Refining a minibinder against a type I site-specific deoxyribonuclease

The target came from a type I site-specific deoxyribonuclease of Cyanophyceae: MTAIIQANKLNMIDVEHKFSLNQTDDIQFFREWFDGLPEITDIEKQVLDRAKANYLNAIKHREISENLVKMTVIAPLLAWANFYQLPFDIVDENSIDVSVETQDEIIKGRIDIIVFKHHLWLLVIESKNAGLSIINGIPQALTYMMTNPHPEQPIFGLVTNGDDFQFIKLVKQNLPEYALSKKFTISNPQTNELYHVLSILKKLGQVIN

The starting design was a 65-residue minibinder: SAEEIIKEIKEDFEEIKKLFPPDESLSEEIEQIIEGGKRYVINYNIVRDKYGRKLIFRRKILVPN

In silico complex, binder last:
């Protein structure tokens, strides 16, 4: 009898064991979140300031849904990273299912958003309801990233609940390795950290040829 | 059209398959369905990895009319 496991129920130990994943300590493995980042224009800053304000107003008295997180924050980020335009293509959860089948189990999941560049996987995005920790989204995102059919290319992930944003880089060759960016937080009172998030998204769009 | 979508999918698959490592395999299945009055092309990419796992990516693509 084959067990069916939902990807959103896996923890990091599960995923590291099932996929032989190792987290690397090499800071140079994931330079894309901190090195050579594109500058953000004044117009982009204005758009991101509006996105932050819209999000903060939406959460004043209630937890907002995953879809509202997507609409208020993720959508402007994708738009200004230019991911709706060629050579990029965006596909959402109505279009994407994954499974991993072994002798004893089937892991199933639905990817929230995937960004392609020239038909290659660029970025898997996992969004959570505001108020839920993004920590539990990391093993889910890694599971999805492991299903990338292109074995030699790095693949990136972004996990967010609207408050926090954390990027993932995975390389599947030989032994799969991954690293995480630092966590970016929308509520920083001194600066809008969405500027940094957008800059990373732009950088990622430049990395894959 | 569905034919154009399928053609693009098949061309992309052949490019990816050329790069695939020899100890794993990549295969593809394509079908068309009607769901909620809309026509879709369904593309499956199936990887059989060197550890005996079967990794399946399923993408549903709306056919514009």
């Amino acid at each position: 009898m084959t067990a069916i496991i939902q990807a959103n129920k896996l923890n990091m130990i599960d995923v590291e064991h099932k996929f032989s994943l190792n987290q690397t300590d090499d800071i140079q493995f994931f330079r894309e979140w901190f090195d050579g980042l594109p500058e953000i224009t004044d117009i982009e800053k204005q758009v991101l300031d509006r996105a932050k304000a819209n999000y903060l107003n939406a959460i004043k008295h209630r937890e907002i849904s995953e879809n509202l997180v997507k609409m208020t924050v993720i959508a402007p980020l994708l738009a200004w990273a230019n991911f709706y335009q060629l050579p990029f293509d965006i596909v959402d959860e109505n279009s994407i299912d994954v499974s991993v089948e072994t002798q004893d189990e089937i892991i199933k999941g639905r990817i929230d958003i995937i960004v392609f560049k020239h038909h290659l996987w660029l970025l898997v995005i996992e969004s959570k309801n505001a108020g839920l920790s993004i920590i539990n989204g990391i093993p889910q995102a890694l599971t999805y990233m492991m299903t990338n059919p292109h074995p030699e290319q790095p693949i990136f992930g972004l996990v967010t609940n609207g408050d926090d944003f954390q990027f993932i880089k995975l390389v599947k060759q030989n032994l799969p390795e991954y690293a995480l960016s630092k966590k970016f937080t929308i509520s920083n009172p001194q600066t809008n950290e969405l500027y940094h998030v957008l800059s990373i998204l732009k950088k990622l769009g430049q990395v894959i040829n | 059209s569905a034919e154009e979508i399928i053609k693009e999918i098949k061309e992309d698959f052949e490019e990816i398959k050329k790069l695939f490592p020899p100890d794993e395999s990549l295969s593809e299945e394509i079908e068309q369905i009607i769901e909620g009055g809309k026509r879709y092309v369904i593309n499956y990419n199936i990887v059989r990895d060197k550890y005996g796992r079967k990794l399946i990516f399923r993408r549903k693509i709306l056919v514009p009319n």

At the site, the binder's third strand paired, backbone to backbone, with the target from Ser95 to Glu101. Alongside it, the binder's first helix and the following loop lay against target His119 and the loop from Pro149 to Pro151. All structures and outcomes here were computed, and only experiments could confirm them. Each trial changed the incumbent, meaning the best binder so far.

Trial 1 put glycine in place of Leu26, glutamate in place of Arg59 and isoleucine in place of Lys60, and the complex was predicted to be far less stable. Arg59 had formed a salt bridge with target Asp89, Lys60 had hydrogen-bonded to target Ser95, and Leu26 had grazed target Pro149. The variant could not be placed reliably. Setting an acid near Asp89 was one plausible cause, though the changes were not tested separately.

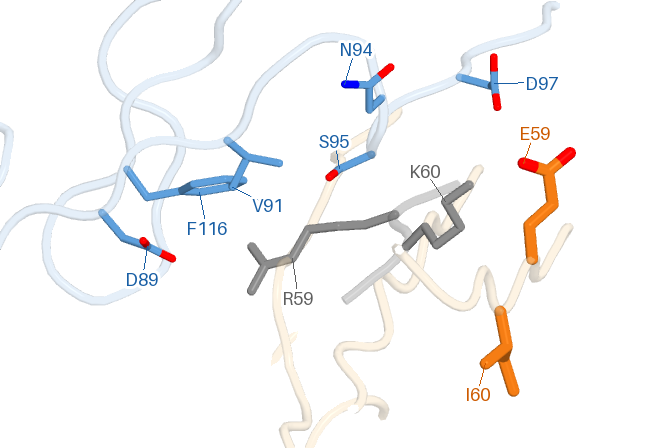
Glutamate in place of Arg59 and isoleucine in place of Lys60, overlaid on the earlier pose near target Asp89 and Ser95, with old side chains gray, new ones orange and target residues blue. In every panel, a dashed line is a polar contact in that particular model; the text goes by what most predictions agree on, which may be fewer bonds.

In trial 2, what isoleucine in place of Leu55 and proline in place of Arg58 did to predicted binding was weaken it greatly. Leu55 had rested on target Val100 and Thr147, while Arg58 had held target Asp97 through both a salt bridge and backbone hydrogen bonding. Proline has neither a charge nor an amide hydrogen, which may explain why no convincing complex emerged.

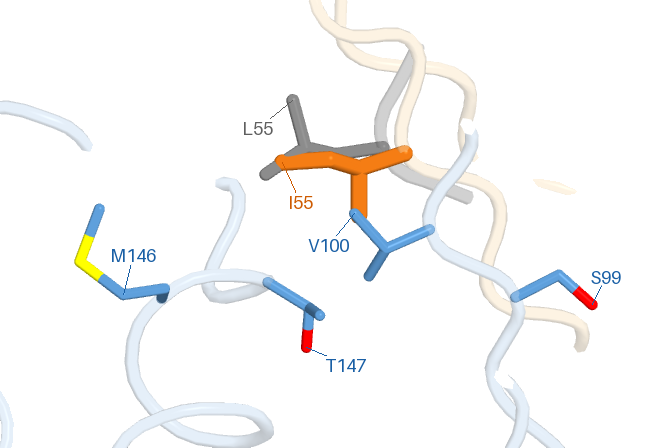
Isoleucine in place of Leu55, beside target Val100 and Thr147.

Trial 3 compared the incumbent with a variant carrying leucine in place of Asp12 and tryptophan in place of Arg53, and the better predicted binder was the incumbent by far. Asp12 had hydrogen-bonded to target His119, and Arg53 to the backbone of target Lys18. Hydrophobic replacements probably served these polar partners poorly, but the variant's position was too uncertain to tell.

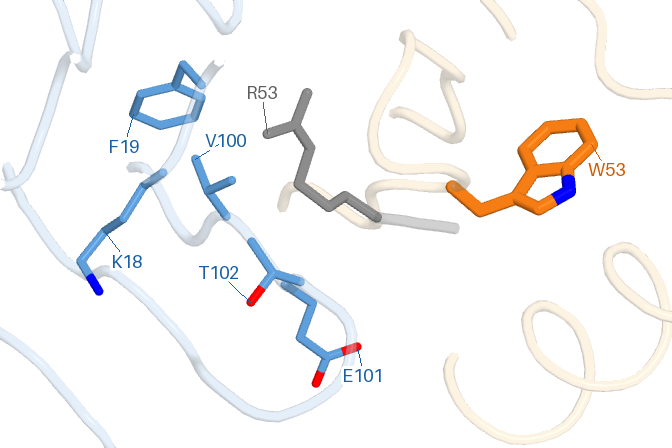
Tryptophan in place of Arg53, near target Lys18, Phe19 and Thr102.

Trial 4 modified the binder with methionine in place of Ile16, serine in place of Phe20 and leucine in place of Arg53, and its computed affinity fell steeply. Ile16 and Phe20 had leaned on target His150 and Pro151, respectively. The new contacts were unresolved, though a leucine side chain could not have supplied a hydrogen bond to target Lys18.

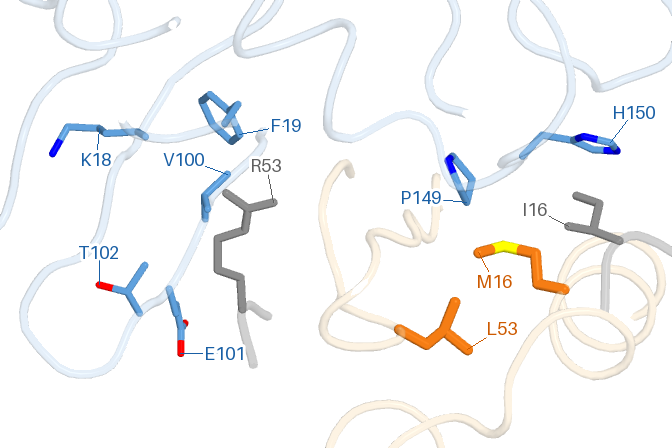
Leucine in place of Arg53 and methionine in place of Ile16, overlaid on the earlier pose near target Lys18, Phe19 and His150.

In the trial 5 variant, with methionine in place of both Leu26 and Lys54 and glutamine in place of Ile56, the modelled interaction was weakened. Lys54 and Ile56 had paired with the target strand and lain against its Glu101. No dependable arrangement was found. Branched residues such as isoleucine favor strands, so losing one may have loosened the pairing.

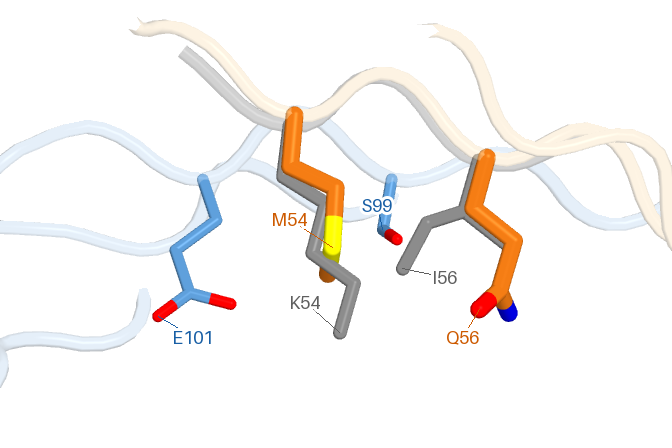
Methionine in place of Lys54 and glutamine in place of Ile56, beside target Ser99 and Glu101.

In trial 6, the predicted affinity conferred by glutamine in place of Phe20 and threonine in place of Asn45 exceeded the incumbent's. Phe20 had covered target Pro151, whereas Gln20 only brushed target Pro149, and Thr45 gave up the asparagine's steady contact with that proline. Elsewhere, binder Glu15 took over from Glu8 in packing against target His119, and binder Phe57 reached target Val98. These shifts did not clearly explain the gain. Both changes were carried forward.

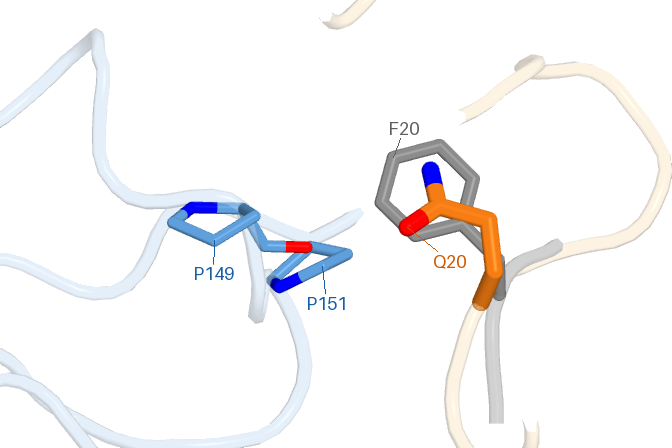
Glutamine in place of Phe20, near target Pro149 and Pro151.

Once the binder acquired arginine in place of Phe57 and histidine in place of Arg58 in trial 7, the complex was expected to be much less stable. Phe57 had sat in a hydrophobic pocket that included target Ile96, Ile114, Phe116 and Trp121. The variant found no clear fit, plausibly because it brought a charge to that pocket while giving up the salt bridge to target Asp97.

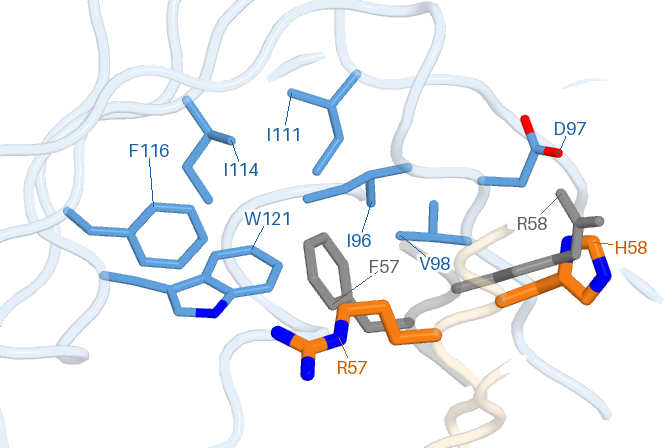
Arginine in place of Phe57 and histidine in place of Arg58, among target Ile96, Asp97, Phe116 and Trp121.

In trial 8, serine in place of Ile16 and proline in place of Gly52 sharply weakened predicted binding. Ile16 had nestled against target His119, Pro149 and His150, while Gly52 had only skimmed target Glu101. With no trustworthy structure for the variant, lost packing and a proline-distorted strand both remained possible causes.

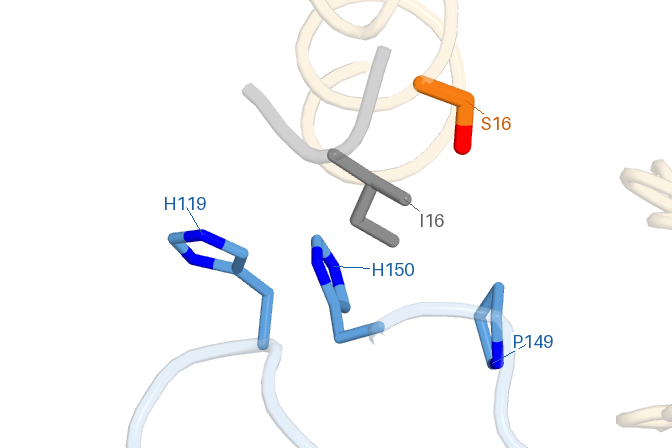
Serine in place of Ile16, overlaid on the earlier pose near target His119, Pro149 and His150.

Between the incumbent and the trial 9 variant, with glutamine in place of Glu15, histidine in place of Ile56 and phenylalanine in place of Lys60, the predictions strongly preferred the incumbent. Glu15 had touched target His119, and the other two had paired with target Ser99 and Ser95. The new binding mode was uncertain, but altering two paired positions may have unsettled the strand.

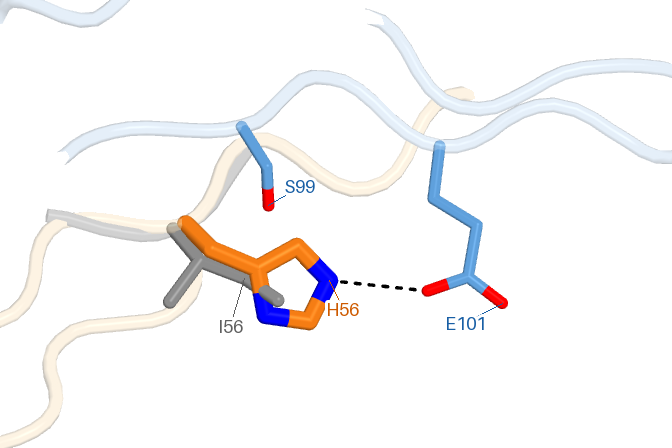
Histidine in place of Ile56, beside target Ser99 and Glu101.

Trial 10 introduced phenylalanine in place of Ile16 and isoleucine in place of Leu19, and computed affinity held steady. Both positions still met target His150, and Phe16 kept target His119 while exchanging Pro149 for Leu120. This helix face seemed to accept some other hydrophobic shapes without benefit, and the incumbent stayed.

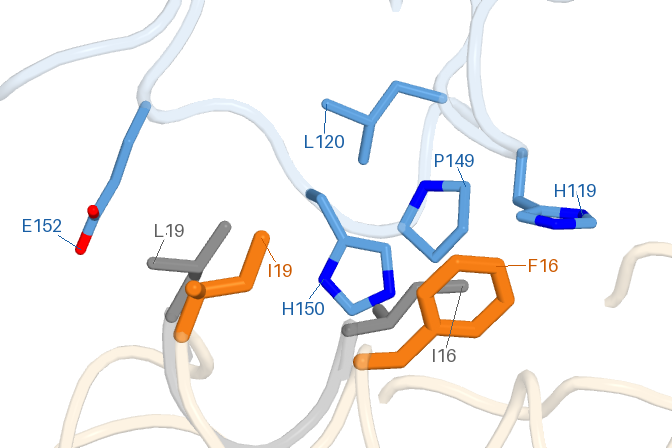
Phenylalanine in place of Ile16 and isoleucine in place of Leu19, near target His119, Leu120 and His150.

In the trial 11 variant, with valine in place of Phe13, tyrosine in place of Glu28 and leucine in place of Asn43, the modelled interaction was strengthened. None of these positions steadily touched the target before or after. However, binder Gln20 now hydrogen-bonded to the backbone of target Pro149, and both it and binder Leu19 settled against target Pro151. The changes may have acted indirectly, by adjusting how the binder presented its helix and loop. All three were kept.

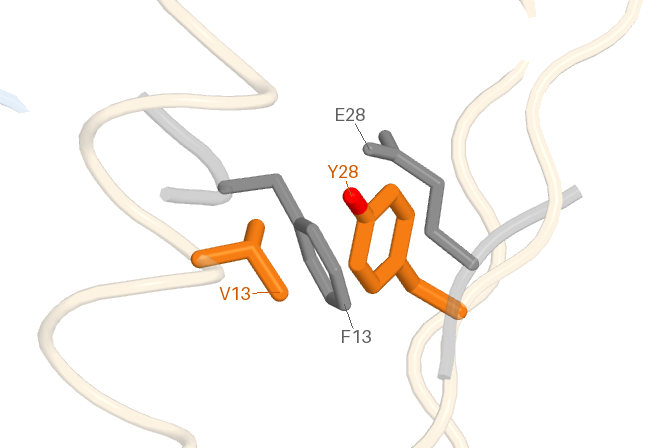
Valine in place of Phe13 and tyrosine in place of Glu28, with no target residue close enough to be drawn.

In trial 12, the affinity expected from asparagine in place of Gln20, valine in place of Phe57 and glutamate in place of Arg58 trailed the incumbent's. The shorter Asn20 lost the hydrogen bond to target Pro149. Val57 still met target Trp121 but no longer reached Ile96, Ile114 or Phe116 in the pocket. Glu58 kept its backbone pairing but set a negative charge beside target Asp97. Any of these could have contributed.

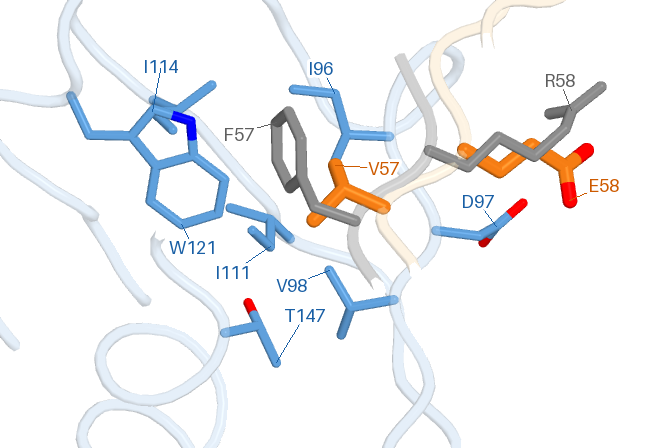
Valine in place of Phe57 and glutamate in place of Arg58, near target Asp97, Val98 and Trp121.

Given leucine in place of Lys50, serine in place of Ile56 and tryptophan in place of Phe57 in trial 13, the complex was predicted to be far less stable. Lys50's hydrogen bond to the backbone of target Asn174 disappeared, and Ser56 stayed paired but lost the packing against target Glu101. Trp57 lay on target Val98, Trp121 and Pro149, perhaps too bulky to sit where phenylalanine had.

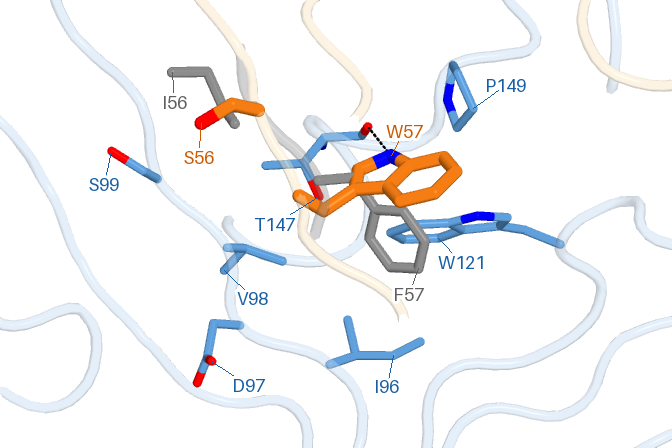
Tryptophan in place of Phe57 and serine in place of Ile56, near target Val98, Ser99, Trp121 and Pro149.

In trial 14, tyrosine in place of Ile9, lysine in place of Glu29 and methionine in place of Phe57 left predicted binding about as it was. Met57 retained target Ile96 and Phe116 and added Val98, though it lost Ile114 and Trp121. Tyr9 only grazed target His119, and Lys29 made no steady contact. Flexible methionine may have filled the pocket adequately, or a new salt bridge from binder Lys54 to target Glu101 may have offset a loss. The changes were not kept.

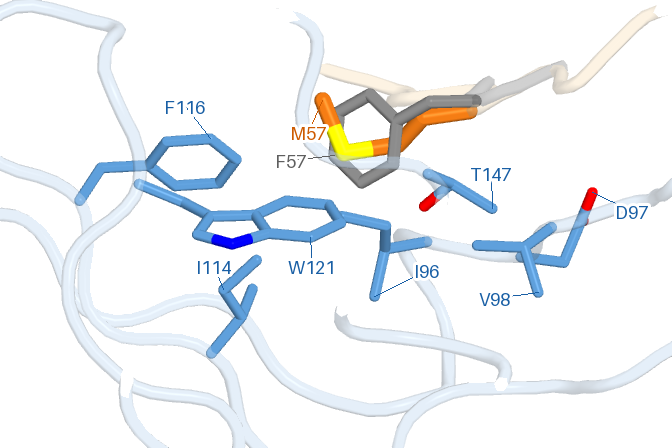
Methionine in place of Phe57, among target Ile96, Val98 and Phe116.

Trial 15 set the incumbent against valine in place of Tyr28 and leucine in place of Phe57, and the better predicted binder was the incumbent. Leu57 held target Ile96 and Trp121 but missed Ile114 and Phe116, suggesting a less well filled pocket. Position 28 still had no steady target contact, although an indirect cost there could not be excluded.

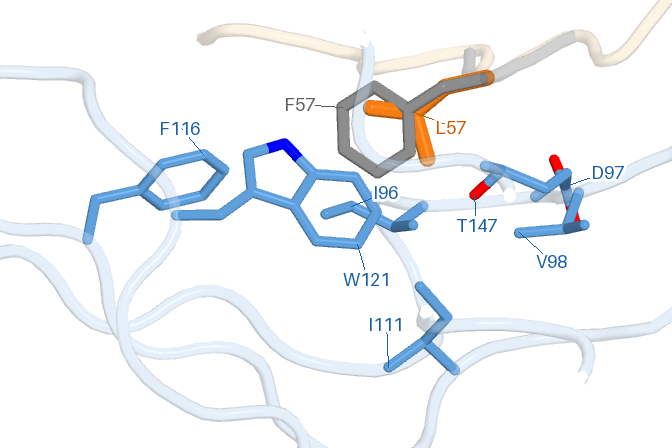
Leucine in place of Phe57, among target Ile96, Phe116 and Trp121.

Trial 16 modified the binder with phenylalanine in place of Ile9 and asparagine in place of Asp12, and its computed affinity rose. Asn12 rested on target His119 as the aspartate had, and position 9 still made no lasting contact. Binder Lys54 gained the salt bridge to target Glu101, but that had also appeared in trial 14 without a net gain, so the contacts left the cause open. This variant became the incumbent.

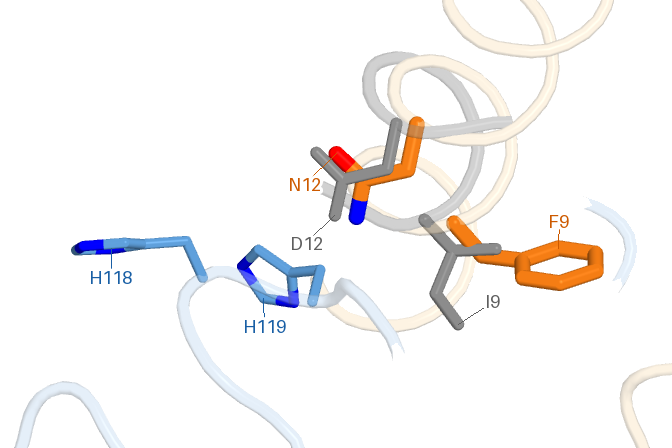
Asparagine in place of Asp12 and phenylalanine in place of Ile9, near target His118 and His119.

In trial 17, the predicted affinity conferred by tyrosine in place of Leu55 and glutamate in place of Lys60 roughly equalled the incumbent's. Tyr55 kept the contacts with target Val100, Met146 and Thr147 and added target Phe19. Glu60 preserved only the backbone pairing with target Ser95. Either both changes were tolerated or their effects cancelled, and neither was carried forward.

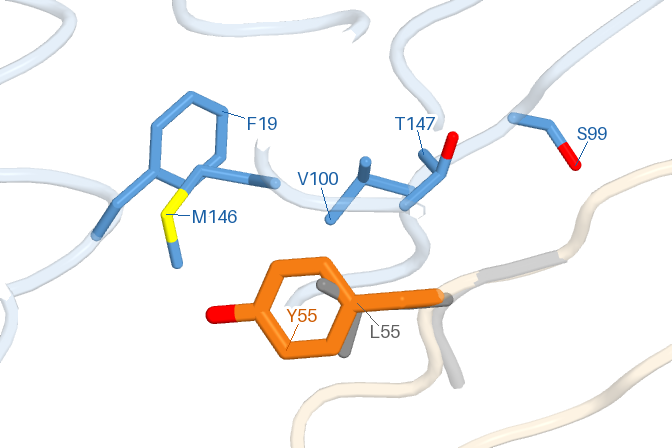
Tyrosine in place of Leu55, among target Phe19, Val100, Met146 and Thr147.

The best design overall came from trial 16. It carried Phe9, Asn12, Val13, Gln20, Tyr28, Leu43 and Thr45, and was predicted to bind far better than the start, with a confidently modelled interface.

Its sequence was: SAEEIIKEFKENVEEIKKLQPPDESLSYEIEQIIEGGKRYVILYTIVRDKYGRKLIFRRKILVPN

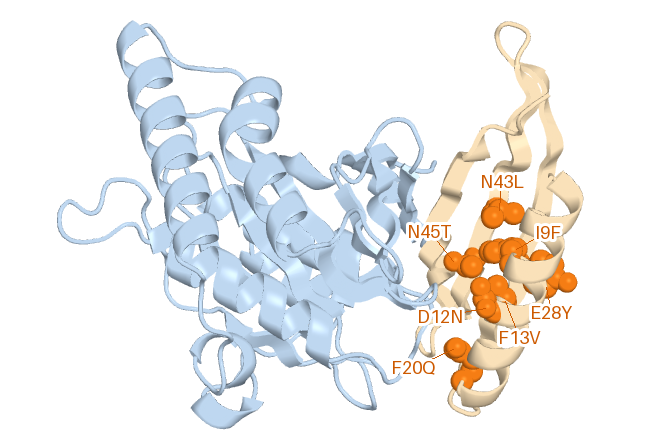
The whole final complex, with the target pale blue, the binder pale orange and side chains that differ from the start as orange spheres.

For this target, the predictions favored an intact binder strand from Arg53 to Lys60, paired with target Ser95 to Glu101. On that strand they favored phenylalanine at 57 for the hydrophobic pocket, with methionine the only alternative seen in a variant that held level. They also favored leucine or possibly tyrosine at 55, isoleucine at 56, and Arg53 bonded to the backbone of target Lys18. Positive side chains at binder positions 54, 58 and 59 matched target Glu101, Asp97 and Asp89, respectively.

Beside the strand, the predictions favored sizeable hydrophobic residues at binder positions 16 and 19 against target His150, polar residues at 8 and 12 beside target His119, and glutamine at 20 to reach the backbone of target Pro149. Every gain came from changes outside the pairing strand, several with no steady target contact. Because changes always came in groups, these single-position preferences remained inferences. With that caution, the predictions argued against proline in the pairing strand, acids facing the target's aspartates, polar replacements at 56, and a charged, short or oversized side chain at 57.